# Nanobody design against a Lokiarchaeota GIY-YIG nuclease

The surface this nanobody covers spans helices and neighboring strands, mixing hydrophobic side chains with charged ones. It belongs to a GIY-YIG nuclease superfamily protein from Candidatus Lokiarchaeota.

The target sequence is: MPLYYVYILKCENIKNGNVSLYTGSTQDLMKRFEQHRKGVGGAKYTRGKKLELVYFETHLTRSDVMKREYEIKSYTSSKKWEIVDEFQKKMEDSKSK

The starting nanobody is: QVQLQESGGGLVQAGGSLRLSCAASGSVTSNNIVGWYRQAPGKEREFVAAIILGRYPIYADSVKGRFTISRDNAKNTVYLQMNSLKPEDTAVYYCAVLGFYPPNGLYWGQGTQVTVSS

Here is the predicted structure of the unmutated complex.
């Protein structure tokens, strides 16, 4: 079964240190992250910024991942940071030594 | 900083087997996506296999049934068992880690050459 990812990048403007969040979706998360770093494949917003992948979730269908992507994109910055922080906390709590 | 070291590449006859290893610094193989990509001369780097959060293997169609990704948590190492090798599998194989929890980011190894002769 193919997996679809919705993800959030933390984007830092190198010149002024401003931080923003970018939401996207893909079937290949590593390839998509590399496209963002290189500024190719339609990755205009993230071009020239320091990028961290800070959130992802998986979906089994394109319809579900597109619906979720739209939902997250409609969130305020504060709401996006809330789900990022919860995800990060879960990853920290489940970390194996 | 995550450091990745691939090993196990080499020259093998068609139909043969190789096992690639990717040793990682720190505890990065359980809370990340760890994958293998390959690049043949003159071609784009392509996805081969990945293991998601140390649990869920996924494979490119071209290697499904021949390659197996696995990991050893105690050694912080991910393996790619490559069976029934074909000349078209000839490439530099790269290990990659995509982290969502510090250390975040995409990290690549230096690559290991796999050459499959007929």
């Amino acid at each position: 079964m193919p997996l679809y990812y919705v993800y959030i990048l933390k984007c830092e403007n190198i010149k002024n240190g401003n931080v923003s969040l970018y939401t996207g979706s893909t079937q290949d998360l590593m390839k998509r992250f590399e496209q963002h770093r290189k500024g190719v494949g339609g990755a205009k917003y993230t071009r020239g910024k320091k990028l961290e992948l800070v959130y992802f979730e998986t979906h089994l269908t394109r319809s579900d991942v597109m619906k979720r992507e739209y939902e997250i994109k409609s969130y305020t910055s504060s709401k996006k940071w809330e789900i990022v922080d919860e995800f990060q906390k879960k990853m920290e709590d489940s970390k194996s030594k | 900083q995550v450091q990745l070291q691939e090993s196990g590449g080499g020259l093998v006859q068609a139909g043969g087997s190789l096992r690639l290893s990717c040793a990682a610094s720190g505890s990065v193989t359980s809370n990340n996506i760890v994958g293998w990509y390959r690049q043949a001369p003159g071609k784009e780097r392509e996805f081969v296999a990945a293991i998601i959060l140390g649990r869920y293997p996924i494979y490119a169609d071209s290697v499904k049934g021949r390659f197996t990704i696995s990991r050893d948590n105690a050694k912080n190492t991910v393996y790619l068992q490559m069976n029934s090798l074909k000349p078209e599998d000839t490439a530099v194989y790269y290990c990659a880690v995509l982290g969502f929890y510090p250390p975040n980011g995409l990290y690549w190894g230096q690559g290991t050459q796999v050459t499959v002769s007929s």

All structures and outcomes here are computed from models of the interface, not measured. Residues are numbered sequentially along each chain, without an antibody numbering scheme. Each round changes the nanobody and compares it with the parent, the best design so far.

1. What does P102→A do in CDR3, the nanobody's third binding loop? Predicted affinity increases, and this becomes the parent. Proline grazes target Q88 and K95, whereas alanine lies lightly against L51 and E52. Binder Y101 gains hydrogen bonds to the backbones of target L53 and V54, and binder N31 meets target M91. Binder F100 loses its backbone bond to target Q88, and Y101 leaves target E92 and K95. Removing the proline ring probably lets the loop settle along the target's strand.

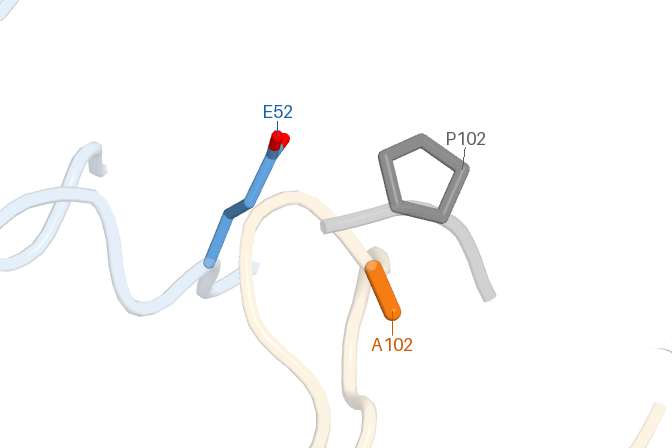
P102→A near target E52, with the old binder laid onto the new pose; the old side chain is gray, the new one orange and target residues blue. Dashes in these pictures mark polar contacts in a single prediction; only those that persist from model to model count as bonds in the text.

2. How does V34→L fare in CDR1? The variant is predicted to bind much more weakly. Valine only brushes target M30, and with leucine no reliable pose emerges. So slight a contact explains little; the longer side chain may disturb the nanobody's own packing.

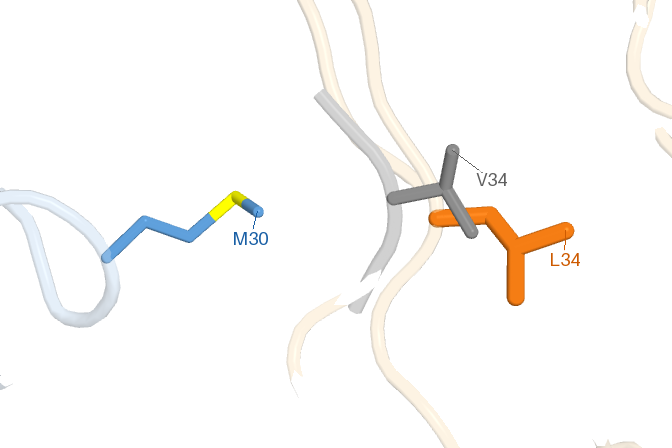
V34→L beside target M30.

3. And L106→T, toward the end of CDR3? Predicted affinity drops sharply. Leucine rests against target M30, F33, E34 and R37, and its backbone hydrogen-bonds to R37. The threonine variant cannot be placed with confidence. A shorter, more polar side chain probably covers this helix face poorly.

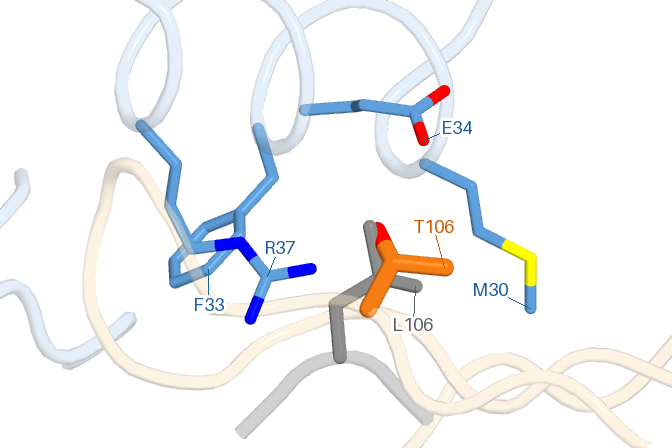
L106→T laid onto the parent's pose, with target M30, F33, E34 and R37.

4. What about T29→W in CDR1 together with L106→Y? The pair is predicted to destabilize the complex greatly, leaving its arrangement uncertain. In the parent, T29 just reaches target K95, while L106 sits against the helix carrying target M30 and F33. Either larger ring could be responsible.

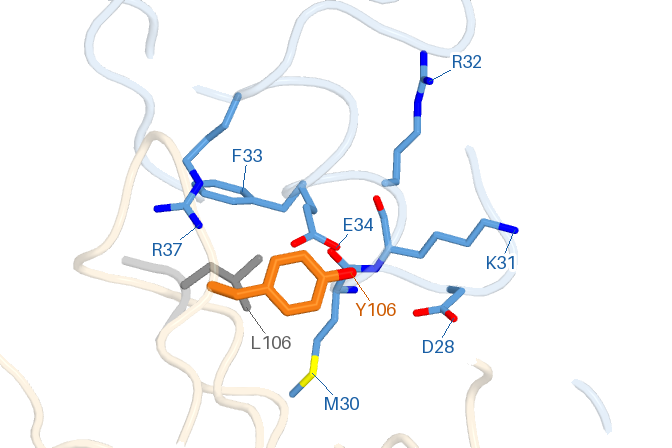
L106→Y laid onto the parent's pose, with target residues including M30, F33, E34 and R37.

5. What happens with L106→W alone? It is predicted to bind far more weakly, with no dependable pose. Tryptophan is hydrophobic, but its broad, rigid ring may not fit where leucine meets target M30, F33, E34 and R37. Taken with the threonine result, this suggests that size and shape both matter.

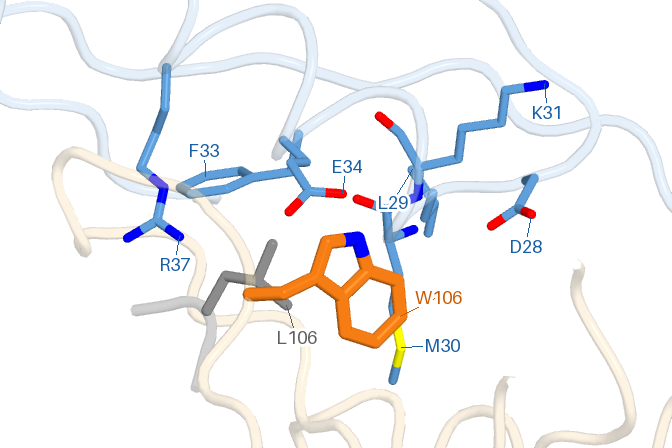
L106→W laid onto the parent's pose, with target residues including M30, F33, E34 and R37.

6. Where does N104→T in CDR3 lead? Predicted affinity falls steeply. Asparagine lies against target R37, and this residue hydrogen-bonds both to R37 and to the backbone of target L51. With threonine the model finds no convincing placement. Branching close to the backbone may disfavor the loop shape those bonds need.

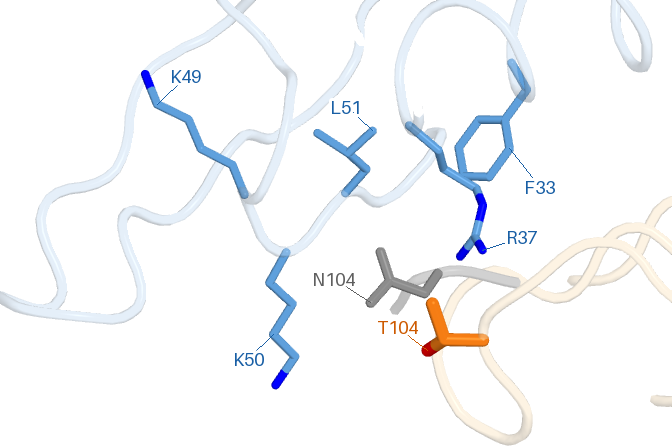
N104→T near target F33, R37, K50 and L51.

7. What is the effect of I33→Y in CDR1? Predicted affinity decreases. Both side chains contact target L29 and M30. Elsewhere, binder N31 gains a hydrogen bond to target S94, but binder Y101 loses target M91 and binder W108 loses target E34. The larger ring may nudge the nanobody enough to loosen distant contacts.

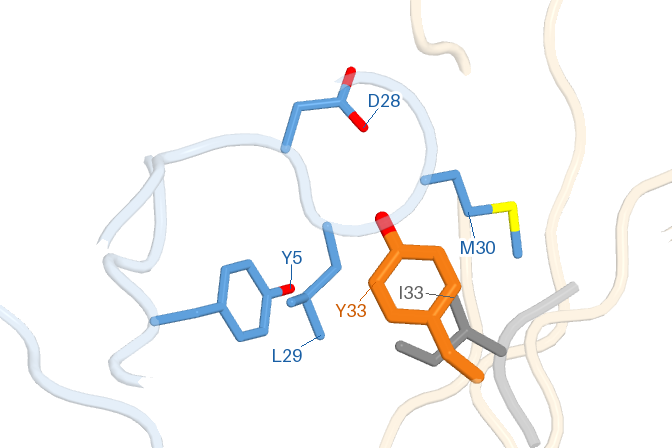
I33→Y beside target Y5, D28, L29 and M30.

8. How about Y101→F in CDR3? The variant is predicted to bind much more tightly and becomes the parent. Phenylalanine keeps the backbone pairing with target L53 and the packing against V54, F87, Q88 and M91. Only tyrosine's hydrogen bonds to the V54 and Q88 backbones disappear. In this largely hydrophobic site, they probably fail to repay the cost of taking a hydroxyl out of water.

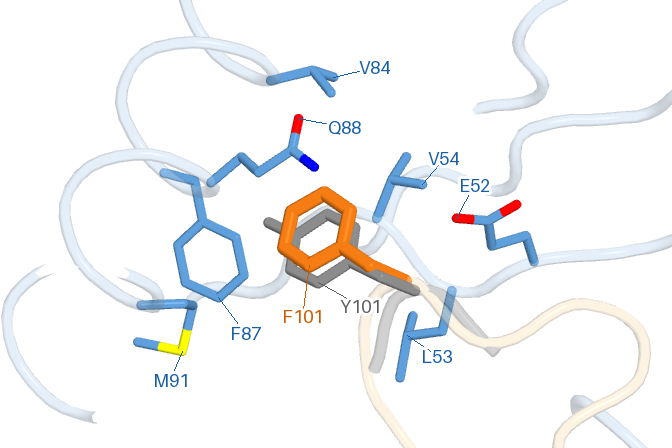
Y101→F among target L53, V54, V84, F87, Q88 and M91.

9. What comes of P103→V in CDR3? It is predicted to destabilize the complex severely. Proline sits against target K50 and E52, while valine makes no lasting contact. Binder N104 trades target K50 for E52 and loses its backbone pairing with L51. Binder L106 loses its bond to target R37, although binder A96 gains target M30. Proline's ring may hold this stretch in shape.

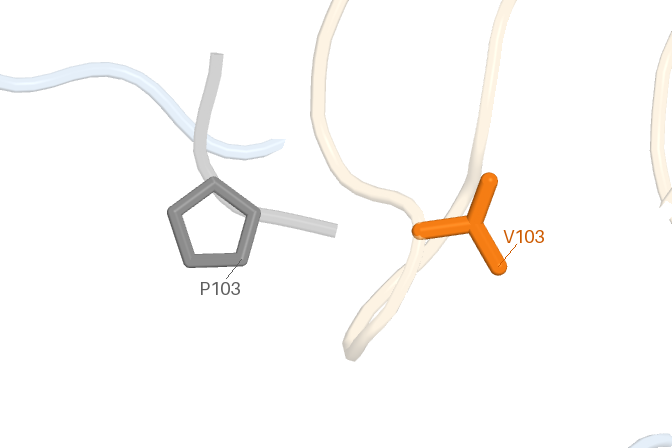
P103→V, with the old binder laid onto the new pose and no target residue close enough to draw.

10. What do Y56→R in CDR2 and N104→D do together? They are predicted to stabilize the complex, and both pass into the new parent. Binder position 56 has no persistent target contact before or after. Aspartate keeps the backbone pairing with target L51 and forms a salt bridge with R37, giving up asparagine's K50 contact and additional bond to L51. Binder A96 gains target M30, while binder L98 loses target L29. The charge pairing is a plausible cause, but neither change is tested alone.

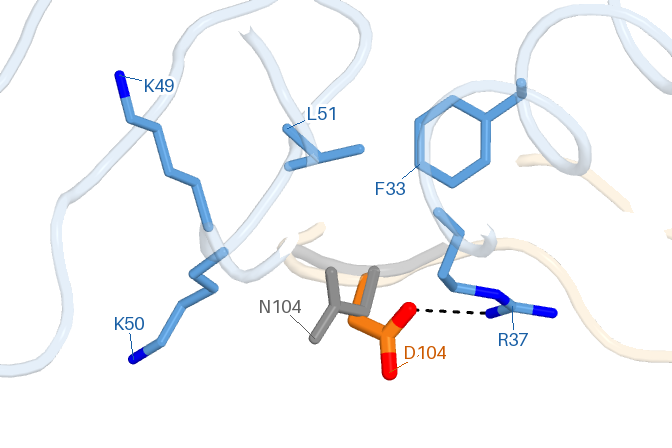
N104→D near target F33, R37, K50 and L51.

11. In this setting, how does F101→Y compare? Predicted affinity goes down. The hydroxyl restores hydrogen bonds to the backbones of target V54 and Q88, but phenylalanine's contact with target V84 is lost. This agrees with round 8: the site appears to prefer a nonpolar ring, even when a hydroxyl can find partners.

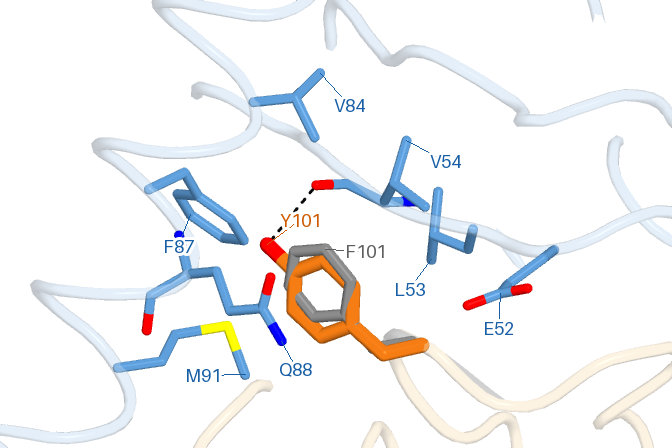
F101→Y among target L53, V54, V84, F87, Q88 and M91.

12. What follows from R55→H in CDR2 with D104→A? This variant is predicted to bind far more weakly. Histidine leaves arginine's partner, target F56, for L3 and T58, hydrogen-bonding to the latter. Alanine touches target E52 but loses the R37 salt bridge and L51 backbone pairing. Binder F101 also loses its pairing with target L53, and binder N31 and L53 shed contacts, though L98 regains one. CDR3 seems to loosen from the strand, but the blame cannot be divided.

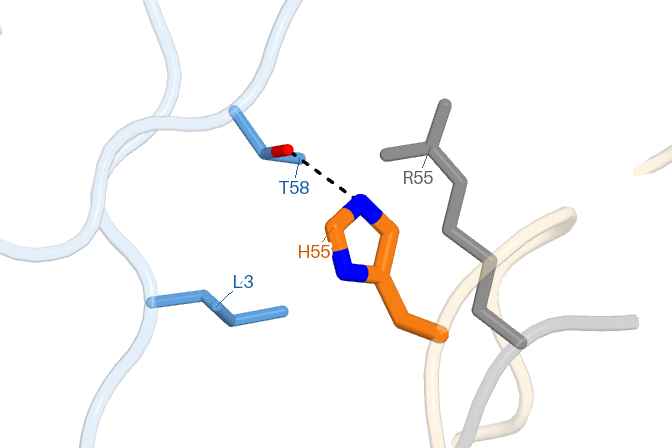
R55→H near target L3 and T58, with the old binder laid onto the new pose.

13. How do G35→L in CDR1 and G105→R in CDR3 fare? Predicted affinity decreases greatly, and no trustworthy pose remains. The glycines make only glancing contact, G35 with target M30 and G105 with target F33. Either site may lack room for a side chain or need glycine's backbone freedom.

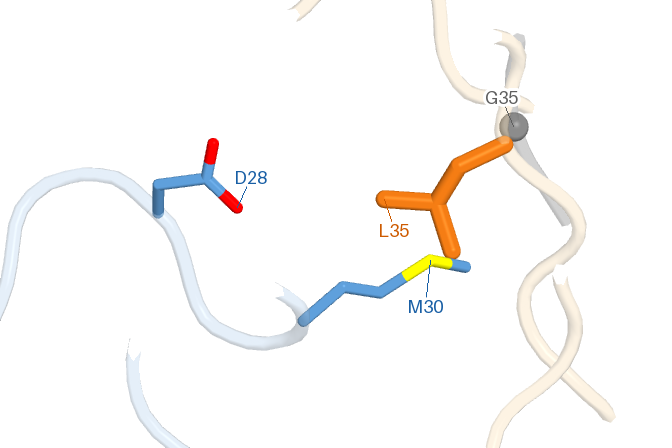
G35→L laid onto the parent's pose, with target D28 and M30.

14. What does P103→S do? It is predicted to destabilize the complex substantially. Proline's position against target K50 and E52 gives way to an unresolved binding arrangement. Serine is small, so crowding is an unlikely cause; lost backbone restraint would fit both this result and valine's.

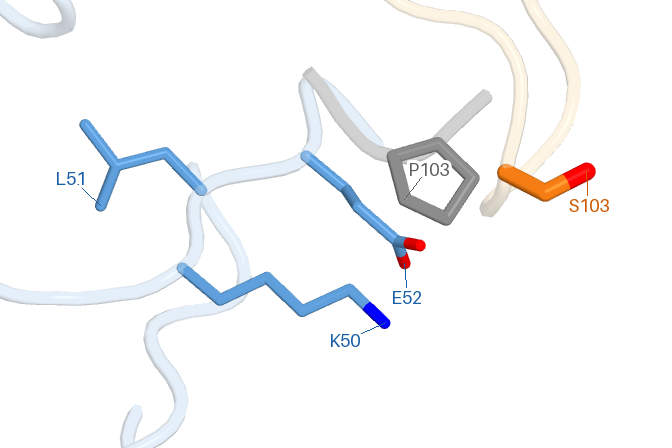
P103→S beside target K50, L51 and E52.

15. And P103→N? Predicted affinity falls a long way. Asparagine still contacts target K50 and E52. Binder L53 loses target F56 and binder A96 loses target M30, while binder R55 gains a hydrogen bond to target T58 and binder L98 meets target L29. These exchanges do not readily explain so large a drop, which again hints at loop shape.

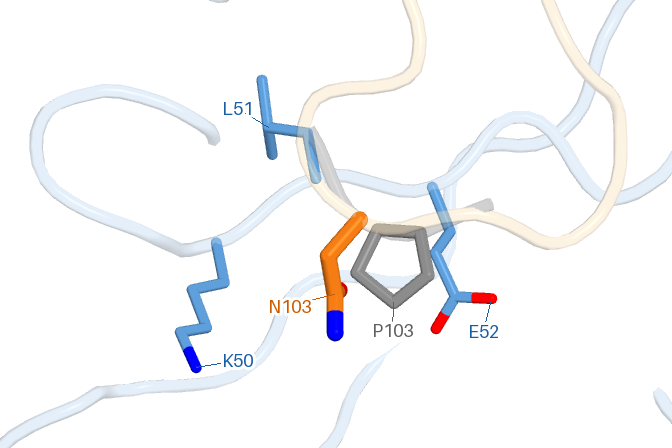
P103→N beside target K50, L51 and E52.

16. What is the result of F100→Y in CDR3? The variant is predicted to bind much more weakly. Both rings contact target L53, F56, F87 and M91. Binder I33 shifts from target L29 to F56, binder L53 loses target F56, and binder L98 gains target L29. The ring's partners are all hydrophobic and the hydroxyl gains no bond to the target, so burying it is probably costly.

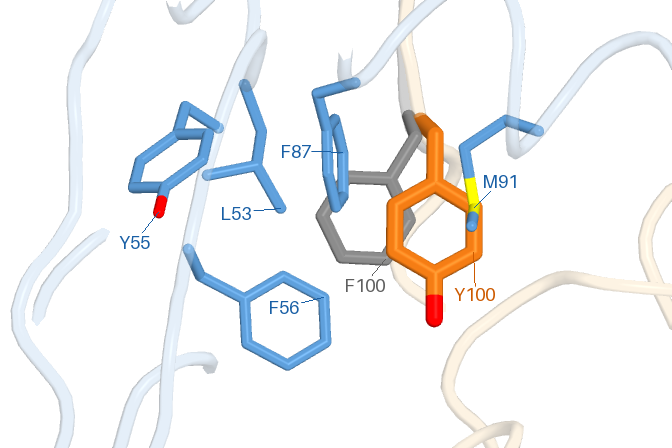
F100→Y among target L53, Y55, F56, F87 and M91.

17. What about F100→W with D104→W? Predicted affinity plunges, and the pose becomes unreliable. The pair replaces both the ring nestled among target L53, F56, F87 and M91 and the charge facing target R37. Excess bulk at either site, or the missing salt bridge, could account for it.

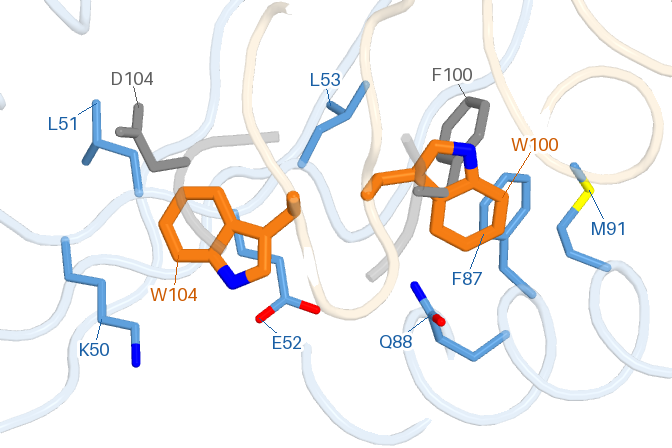
F100→W and D104→W, with target residues including K50, L51, L53, F87 and M91.

18. Where do S30→W in CDR1 and F100→K lead? They are predicted to destabilize the complex heavily, with no clear placement on the target. S30 has no consistent target contact in the parent, whereas F100 occupies a hydrophobic patch. Lysine's charge would suit that patch poorly, although the tryptophan may also contribute.

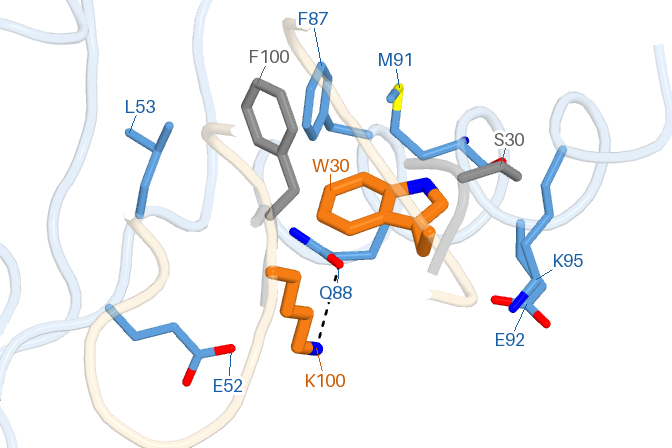
F100→K and S30→W, with target residues including L53, F87, Q88 and M91.

19. How does P103→L turn out? It is predicted to bind far more weakly. Proline lies against target K50 and E52, but the leucine variant yields no credible pose. Polar and nonpolar replacements alike fare badly here, suggesting that proline's backbone geometry is what counts.

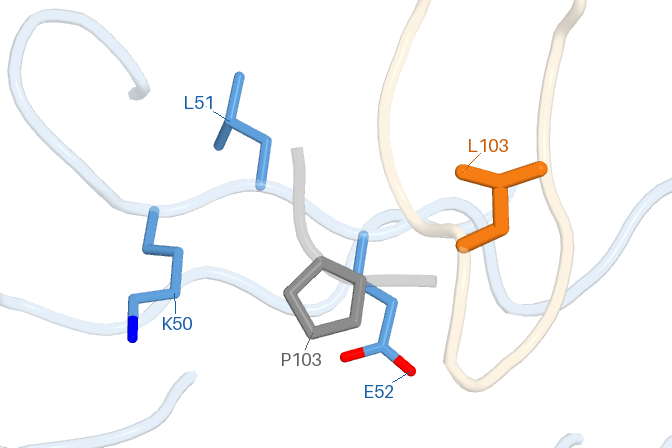
P103→L laid onto the parent's pose, with target K50, L51 and E52.

The best design is the one from round 10, carrying Y56→R, Y101→F, P102→A and N104→D. It is predicted to bind much more tightly than the starting nanobody, and its interface is modelled with confidence.

Its sequence is: QVQLQESGGGLVQAGGSLRLSCAASGSVTSNNIVGWYRQAPGKEREFVAAIILGRRPIYADSVKGRFTISRDNAKNTVYLQMNSLKPEDTAVYYCAVLGFFAPDGLYWGQGTQVTVSS

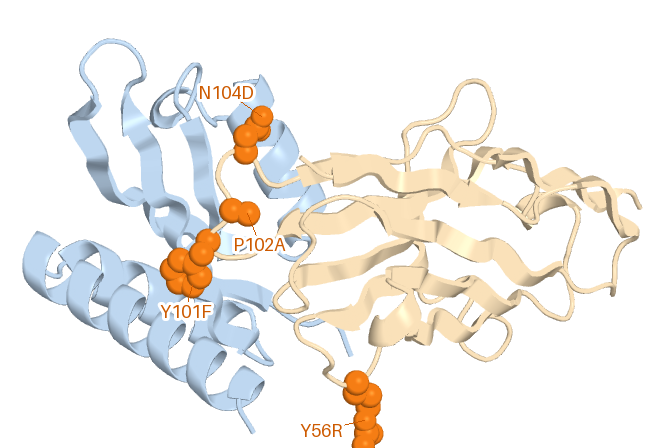
The final complex, with the target pale blue, the binder pale orange and side chains that differ from the start shown as orange spheres.

So what does this target want? The predictions favor a CDR3 with phenylalanines at 100 and 101. Binder F100 covers target L53, F56, F87 and M91, while binder F101 meets target V54, V84, F87, Q88 and M91. Tyrosine lowers predicted affinity at either position.

They also favor a loop that pairs its backbone with target L51 and L53. Alanine is preferred over proline at binder 102, while proline beats every alternative tried at 103. Aspartate at 104 complements target R37, though its benefit is seen only alongside Y56→R.

Against the helix bearing target M30 and F33, the models favor medium-sized aliphatic side chains: leucine at binder 106 and isoleucine at 33. Binder L98 adds packing there, and framework Y37 and W108 hydrogen-bond to target D28 and E34, though these three are never varied.

The predictions argue against hydroxyls on the two phenylalanines, aromatic bulk at binder 33 or 106, threonine at 104 or 106, leucine at 34, and replacing the glycines at 35 and 105 together with large residues.